A protein surface that mixes charged side chains, nonpolar patches and exposed backbone poses a chemical problem: a binder must displace the water there while giving each buried polar group a new partner. The target here is the bacterial UPF0235 protein E6K71_10640, or possibly one domain of it, and the binder is a 71-residue minibinder. All structures and outcomes below come from computer modelling, and none has been tested in the laboratory.

Target: MRLKLRVTPKSRADEIVGMREDGALHVRVSAAPESGKANDAVIRLLRQVLGLPGSAVRLKAGASSRDKWVELDGIDAAELTRRLGTDRT

Starting binder: MSERERELVRLFEARMLEIAREWKAKGKSLDTAFRNAYLLASQNYAENEEEKQVYKNVFDILRRRIKRRLA

This is the structural model for those sequences.
């Protein structure tokens, strides 16, 4: 399962903002935009929010870009919807 | 609409109804759940822009129908 991300670095906290109209999940991370640090923070946040184990969240594209793609294992679109916090209306 | 497009819509509707019943029982926002499910399904299951447009067109119809049924 693939998930498009729009990442805002240098934020006050690591958080899921919500789905954008272009289908990207807007994510804020406190880490600087240097390659690796922001990417690690994004992956960690997604694992926590989605409750996914180990390497079930993998960066597939956009390592040096704010527009990224991750691959998710063991989850489908409906379950991802359930976990992405429709509670955050 | 093609046979493939009808199948995509049928599967999508079945999943959305399942989510809607669960979320209504918990008092959660159906509109947010429907929008997110539509965006994720379109990204992952549509193979071209025409199919993405099918998801977009049916989404509004399905959202209204399910909300009315569960109201």
């Amino acid at each position: 399962m693939r998930l498009k991300l729009r990442v805002t670095p240098k934020s006050r906290a690591d958080e899921i903002v919500g789905m954008r109209e272009d289908g990207a999940l807007h994510v804020r991370v406190s880490a600087a935009p240097e390659s690796g640090k922001a990417n690690d923070a994004v992956i960690r946040l997604l694992r926590q929010v989605l409750g996914l184990p180990g390497s079930a969240v993998r960066l597939k594209a956009g390592a040096s870009s704010r527009d990224k793609w991750v691959e998710l294992d063991g989850i489908d679109a409906a379950e991802l919807t359930r976990r992405l916090g429709t509670d955050r209306t | 609409m093609s046979e493939r497009e009808r199948e995509l819509v049928r599967l999508f509707e079945a999943r959305m109804l399942e989510i809607a019943r669960e979320w209504k029982a918990k008092g959660k926002s159906l509109d947010t759940a429907f929008r997110n499910a539509y965006l994720l399904a379109s990204q992952n299951y549509a193979e071209n822009e025409e199919e993405k447009q099918v998801y977009k067109n049916v989404f509004d119809i399905l959202r209204r129908r399910i909300k009315r049924r569960l109201a």

Each step mutates the parent, the best design so far, and is judged against it. The starting binder has no reliable placement on the target, so none of its contacts can be assigned.

What does L40Q do, in the binder's second helix, where L40 has no known partner? The mutation is computed to be unfavorable, and the binder remains unplaced. Losing nonpolar surface may be the cost, though no contacts confirm it.

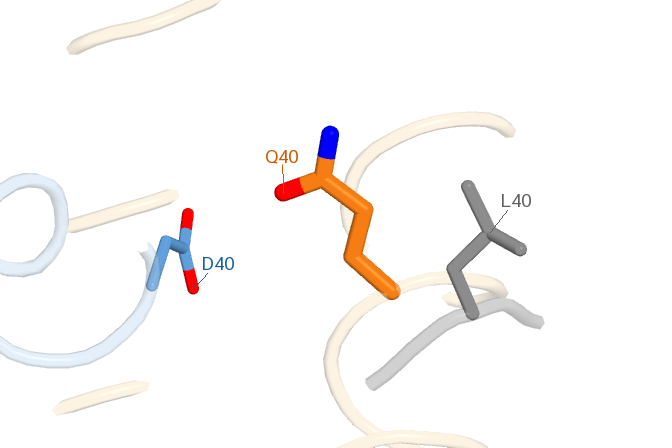
L40Q near target D40, with the old binder overlaid on the new pose; close-ups show the old side chain gray, the new one orange and target residues blue. These views use one predicted model apiece and draw its polar contacts as dashes; the discussion ignores those that don't recur across predictions.

How does L39S fare at the neighboring leucine, also without a defined contact? The calculation disfavors it, and no clear pose emerges. Serine is smaller, more polar and a poorer helix former, any of which could matter.

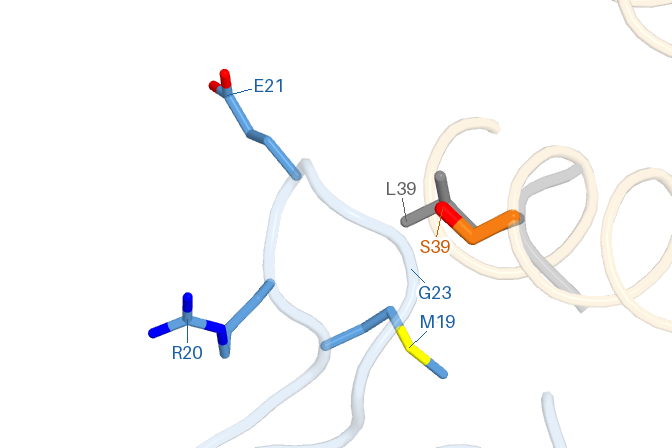
L39S with target M19, R20, E21 and G23.

What follows from E22Q, which neutralizes a first-helix glutamate with no assigned partner? It is expected to hurt. The pose stays uncertain, but since the two side chains have nearly the same shape, the negative charge is probably useful.

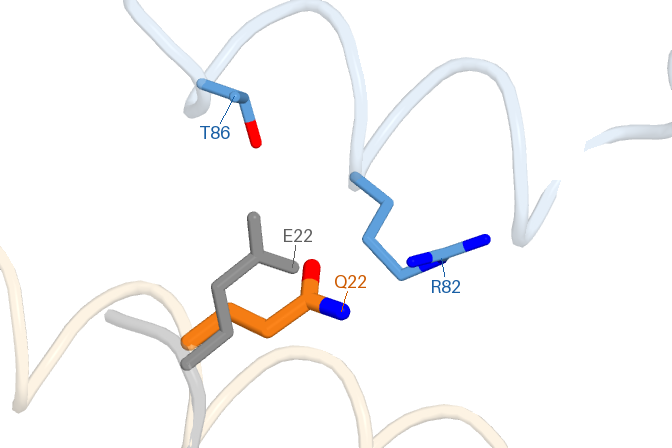
E22Q with target R82 and T86, the old binder overlaid on the new pose.

What about R35K, at a second-helix arginine whose contacts are unknown? The computed outcome is essentially unchanged, with the binder still unplaced, so the parent stays. Both side chains are long and positive, which may make them interchangeable here.

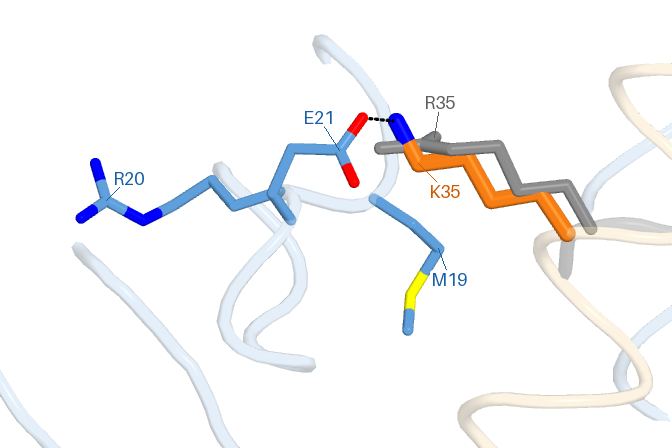
R35K with target M19, R20 and E21.

What happens when L40E puts an acid in place of L40, still without a known partner? This is predicted to weaken binding and yields no dependable pose. Like glutamine, glutamate may be too polar for the position.

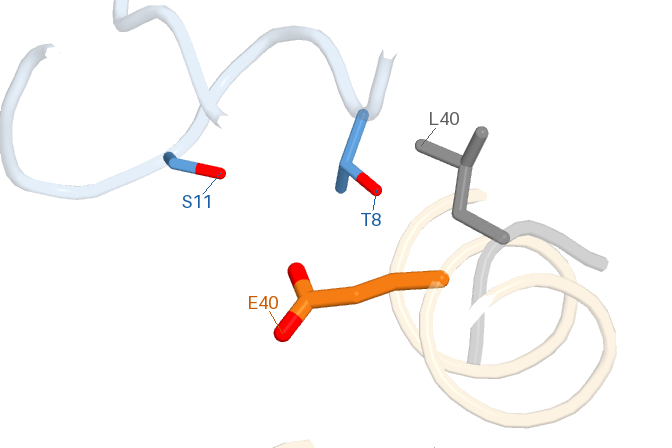
L40E with target T8 and S11, the old binder overlaid on the new pose.

How does Q43S do, shortening a second-helix glutamine with no established contact? The step is computed to be unfavorable. Serine can still form hydrogen bonds but has less reach, a possible cause that the unresolved pose cannot confirm.

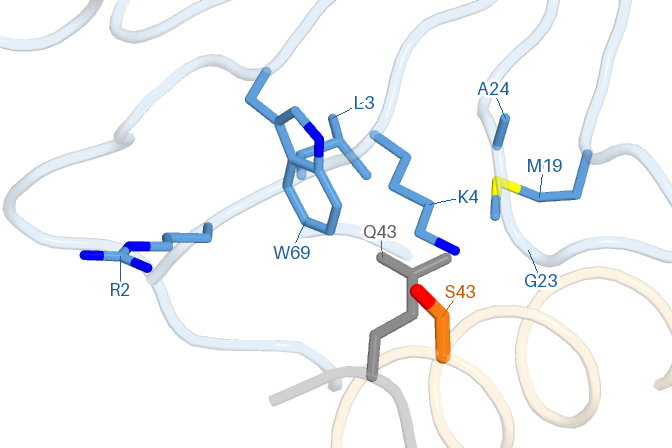
Q43S with target R2, L3, K4, M19, G23, A24 and W69.

What does L40I bring to the still unplaced L40, keeping its size and nonpolar character? It is disfavored by the calculation, again without a settled pose. Together with glutamine and glutamate, this suggests that leucine's shape matters as well as its oiliness, since isoleucine branches closer to the backbone.

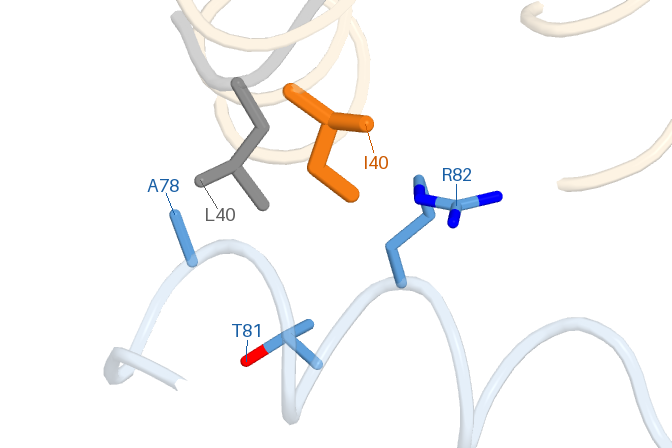
L40I with target A78, T81 and R82, the old binder overlaid on the new pose.

What is the effect of L39A, trimming L39, whose partners remain unknown, to a methyl group? The mutation is expected to hurt, and the binder finds no definite position. Alanine suits helices well, so lost bulk best explains both this result and the serine one.

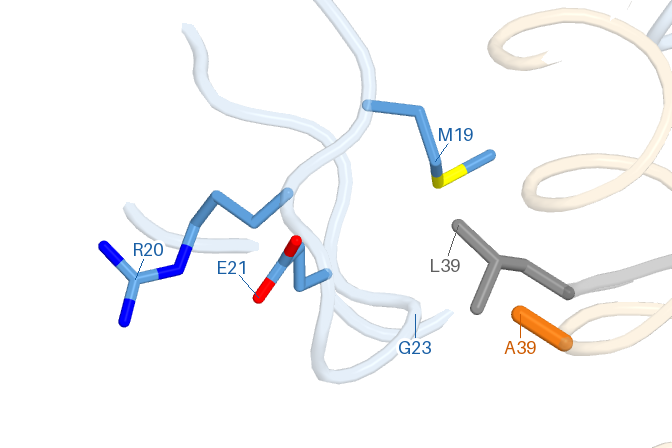
L39A with target M19, R20, E21 and G23.

How does N36T fare, at a second-helix asparagine with no defined contact? The calculation finds little difference. The new threonine does rest against target T81, but that contact apparently adds no net benefit, and the parent keeps N36.

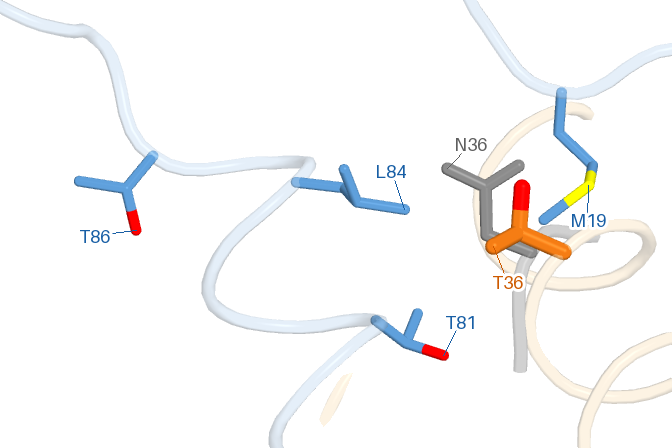
N36T with target M19, T81, L84 and T86.

What comes of I19V, which removes one carbon from a first-helix isoleucine with no assigned partner? It is predicted to leave binding about the same and is not kept. The pose remains undetermined; valine may simply be similar enough.

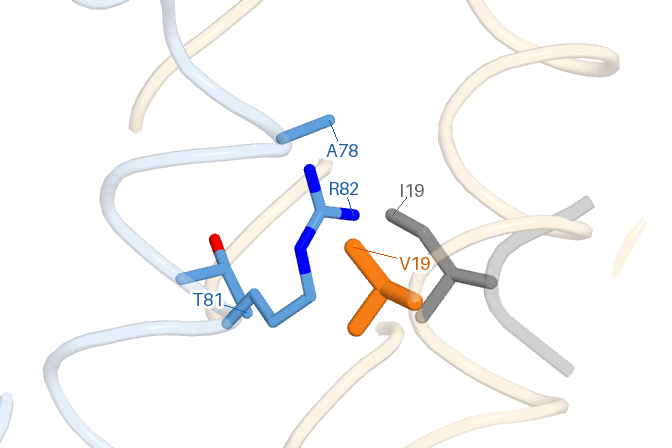
I19V with target A78, T81 and R82.

What does N44Q do, lengthening a second-helix asparagine that has no known contact? The mutation is favored by the calculation and joins the parent. Q44 lies against target M1 and hydrogen-bonds to the backbone of target R2. The extra methylene probably lets the amide reach this strand while offering more surface for packing.

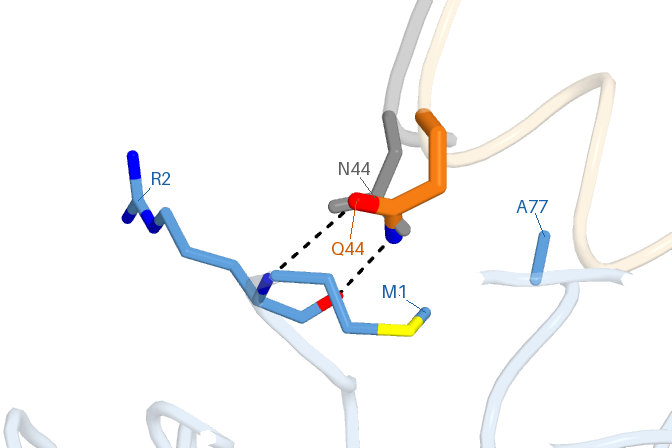
N44Q with target M1, R2 and A77.

What happens with K26R, in the first helix, where K26 only grazes target T86? It is predicted to strengthen binding greatly and is carried forward alongside Q44. R26 packs against T86 and hydrogen-bonds to its backbone. Elsewhere, binder W23 gains packing and a backbone hydrogen bond with target T81, and binder L40 meets target A77, while binder L39 leaves target E21. The charge is unchanged, so arginine's longer reach and flat, donor-rich tip likely make the difference, anchoring the binder at the end of the target's helix.

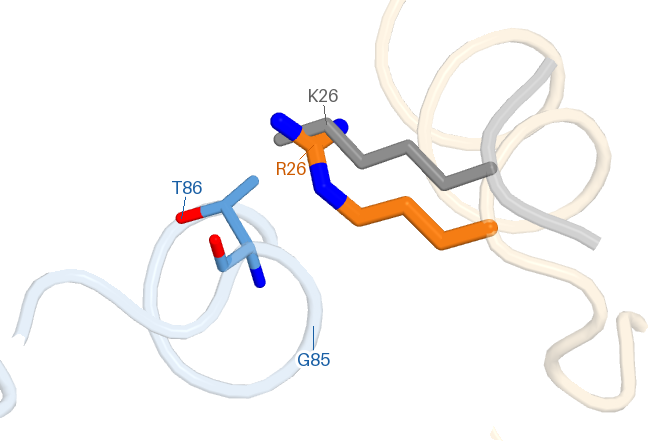
K26R with target G85 and T86.

How does N36T fare in this parent, where N36 packs against target M19? It is computed to be strongly unfavorable, and the binder loses its defined pose. Threonine's branch near the backbone may fit poorly in the seated interface. The same mutation was neutral earlier, perhaps because that parent had no settled fit to disturb.

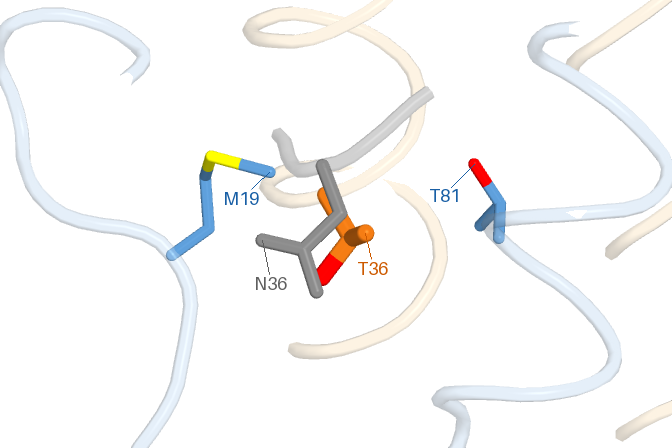
N36T with target M19 and T81.

What about L11K, at a first-helix leucine that makes no consistent contact with the target? The calculation strongly disfavors it, and no reliable pose survives. Interface contacts do not explain this. L11 may support the binder's own fold, which a charged lysine could unsettle.

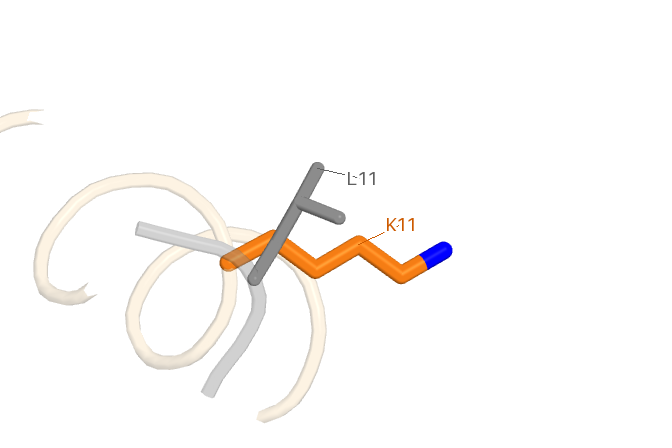
L11K, the variant overlaid on the parent's pose, with no target residue near enough to draw.

What follows from R26S, given that R26 packs on target T86 and bonds to its backbone? It is expected to hurt badly. S26 merely brushes target G85, and the interface shifts. Binder I19 picks up target A77 but loses R82, and binder E22 gains packing on target A78 and T81. The salt bridge from binder R15 to target D76 disappears, as does the hydrogen bond from binder W23 to target T81. With lysine also inferior, the position seems to need both arginine's length and its hydrogen-bonding tip.

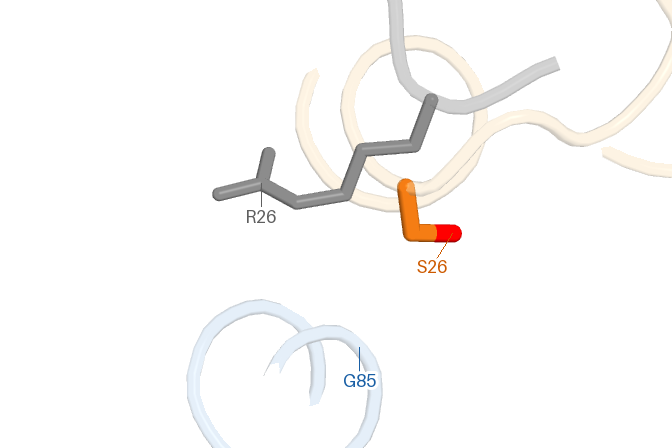
R26S with target G85, the old binder overlaid on the new pose.

What does L40S do, now that L40 nestles among target M19, A77 and L80? It is predicted to weaken binding sharply, and the pose becomes uncertain. Serine probably leaves this nonpolar patch unfilled. A need for leucine's particular shape and chemistry would also account for the glutamine, glutamate and isoleucine results.

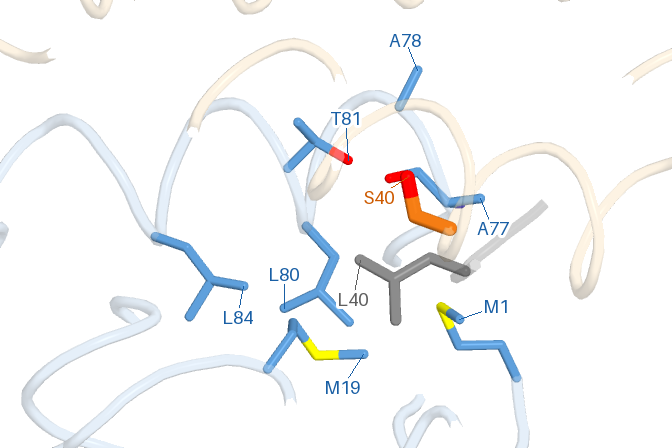
L40S with target M1, M19, A77, A78, L80, T81 and L84, the variant overlaid on the parent's pose.

The best design overall carries N44Q and K26R. It is computed to be far more favorable than the start, with a confidently modelled interface.

Final binder: MSERERELVRLFEARMLEIAREWKARGKSLDTAFRNAYLLASQQYAENEEEKQVYKNVFDILRRRIKRRLA

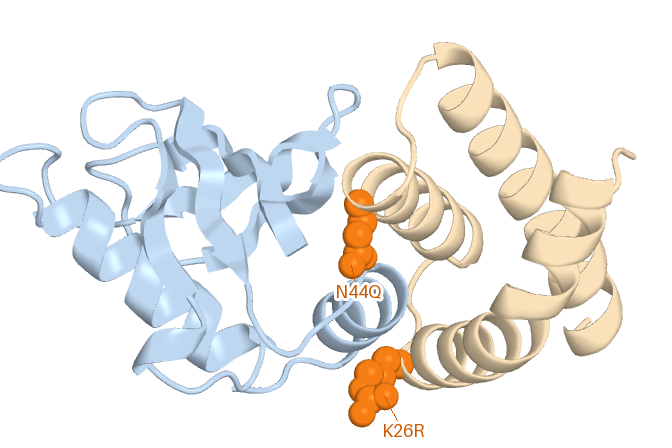
The final complex, target pale blue and binder pale orange, with the side chains changed from the start as orange spheres.

The predictions favor a binder that packs against the target's helix from A77 to T86 and the nearby M19, and that reaches exposed backbone with long polar side chains. Arginine at binder position 26 bonds to target T86. Glutamine at 44, in the final model, packs on target M1 and D76 and bonds to the backbone of A77. Glutamine at 43 reaches the backbone of target G23. For packing, the predictions favor leucine at 40 against target M19, A77 and L80, leucine at 39 against M19 and G23, and asparagine at 36 against M19.

The model also pairs binder E18 and E22 with target R82 and binder R15 with target D76, and lays binder W23 across target T81, L84 and G85. Of these binder residues, only E22 was mutated. The predictions argue against removing its charge, shortening 26, 39, 43 or 44, putting polar residues or isoleucine at 40, using threonine at 36 once the binder is seated, or placing lysine at 11, even though that position makes no lasting target contact.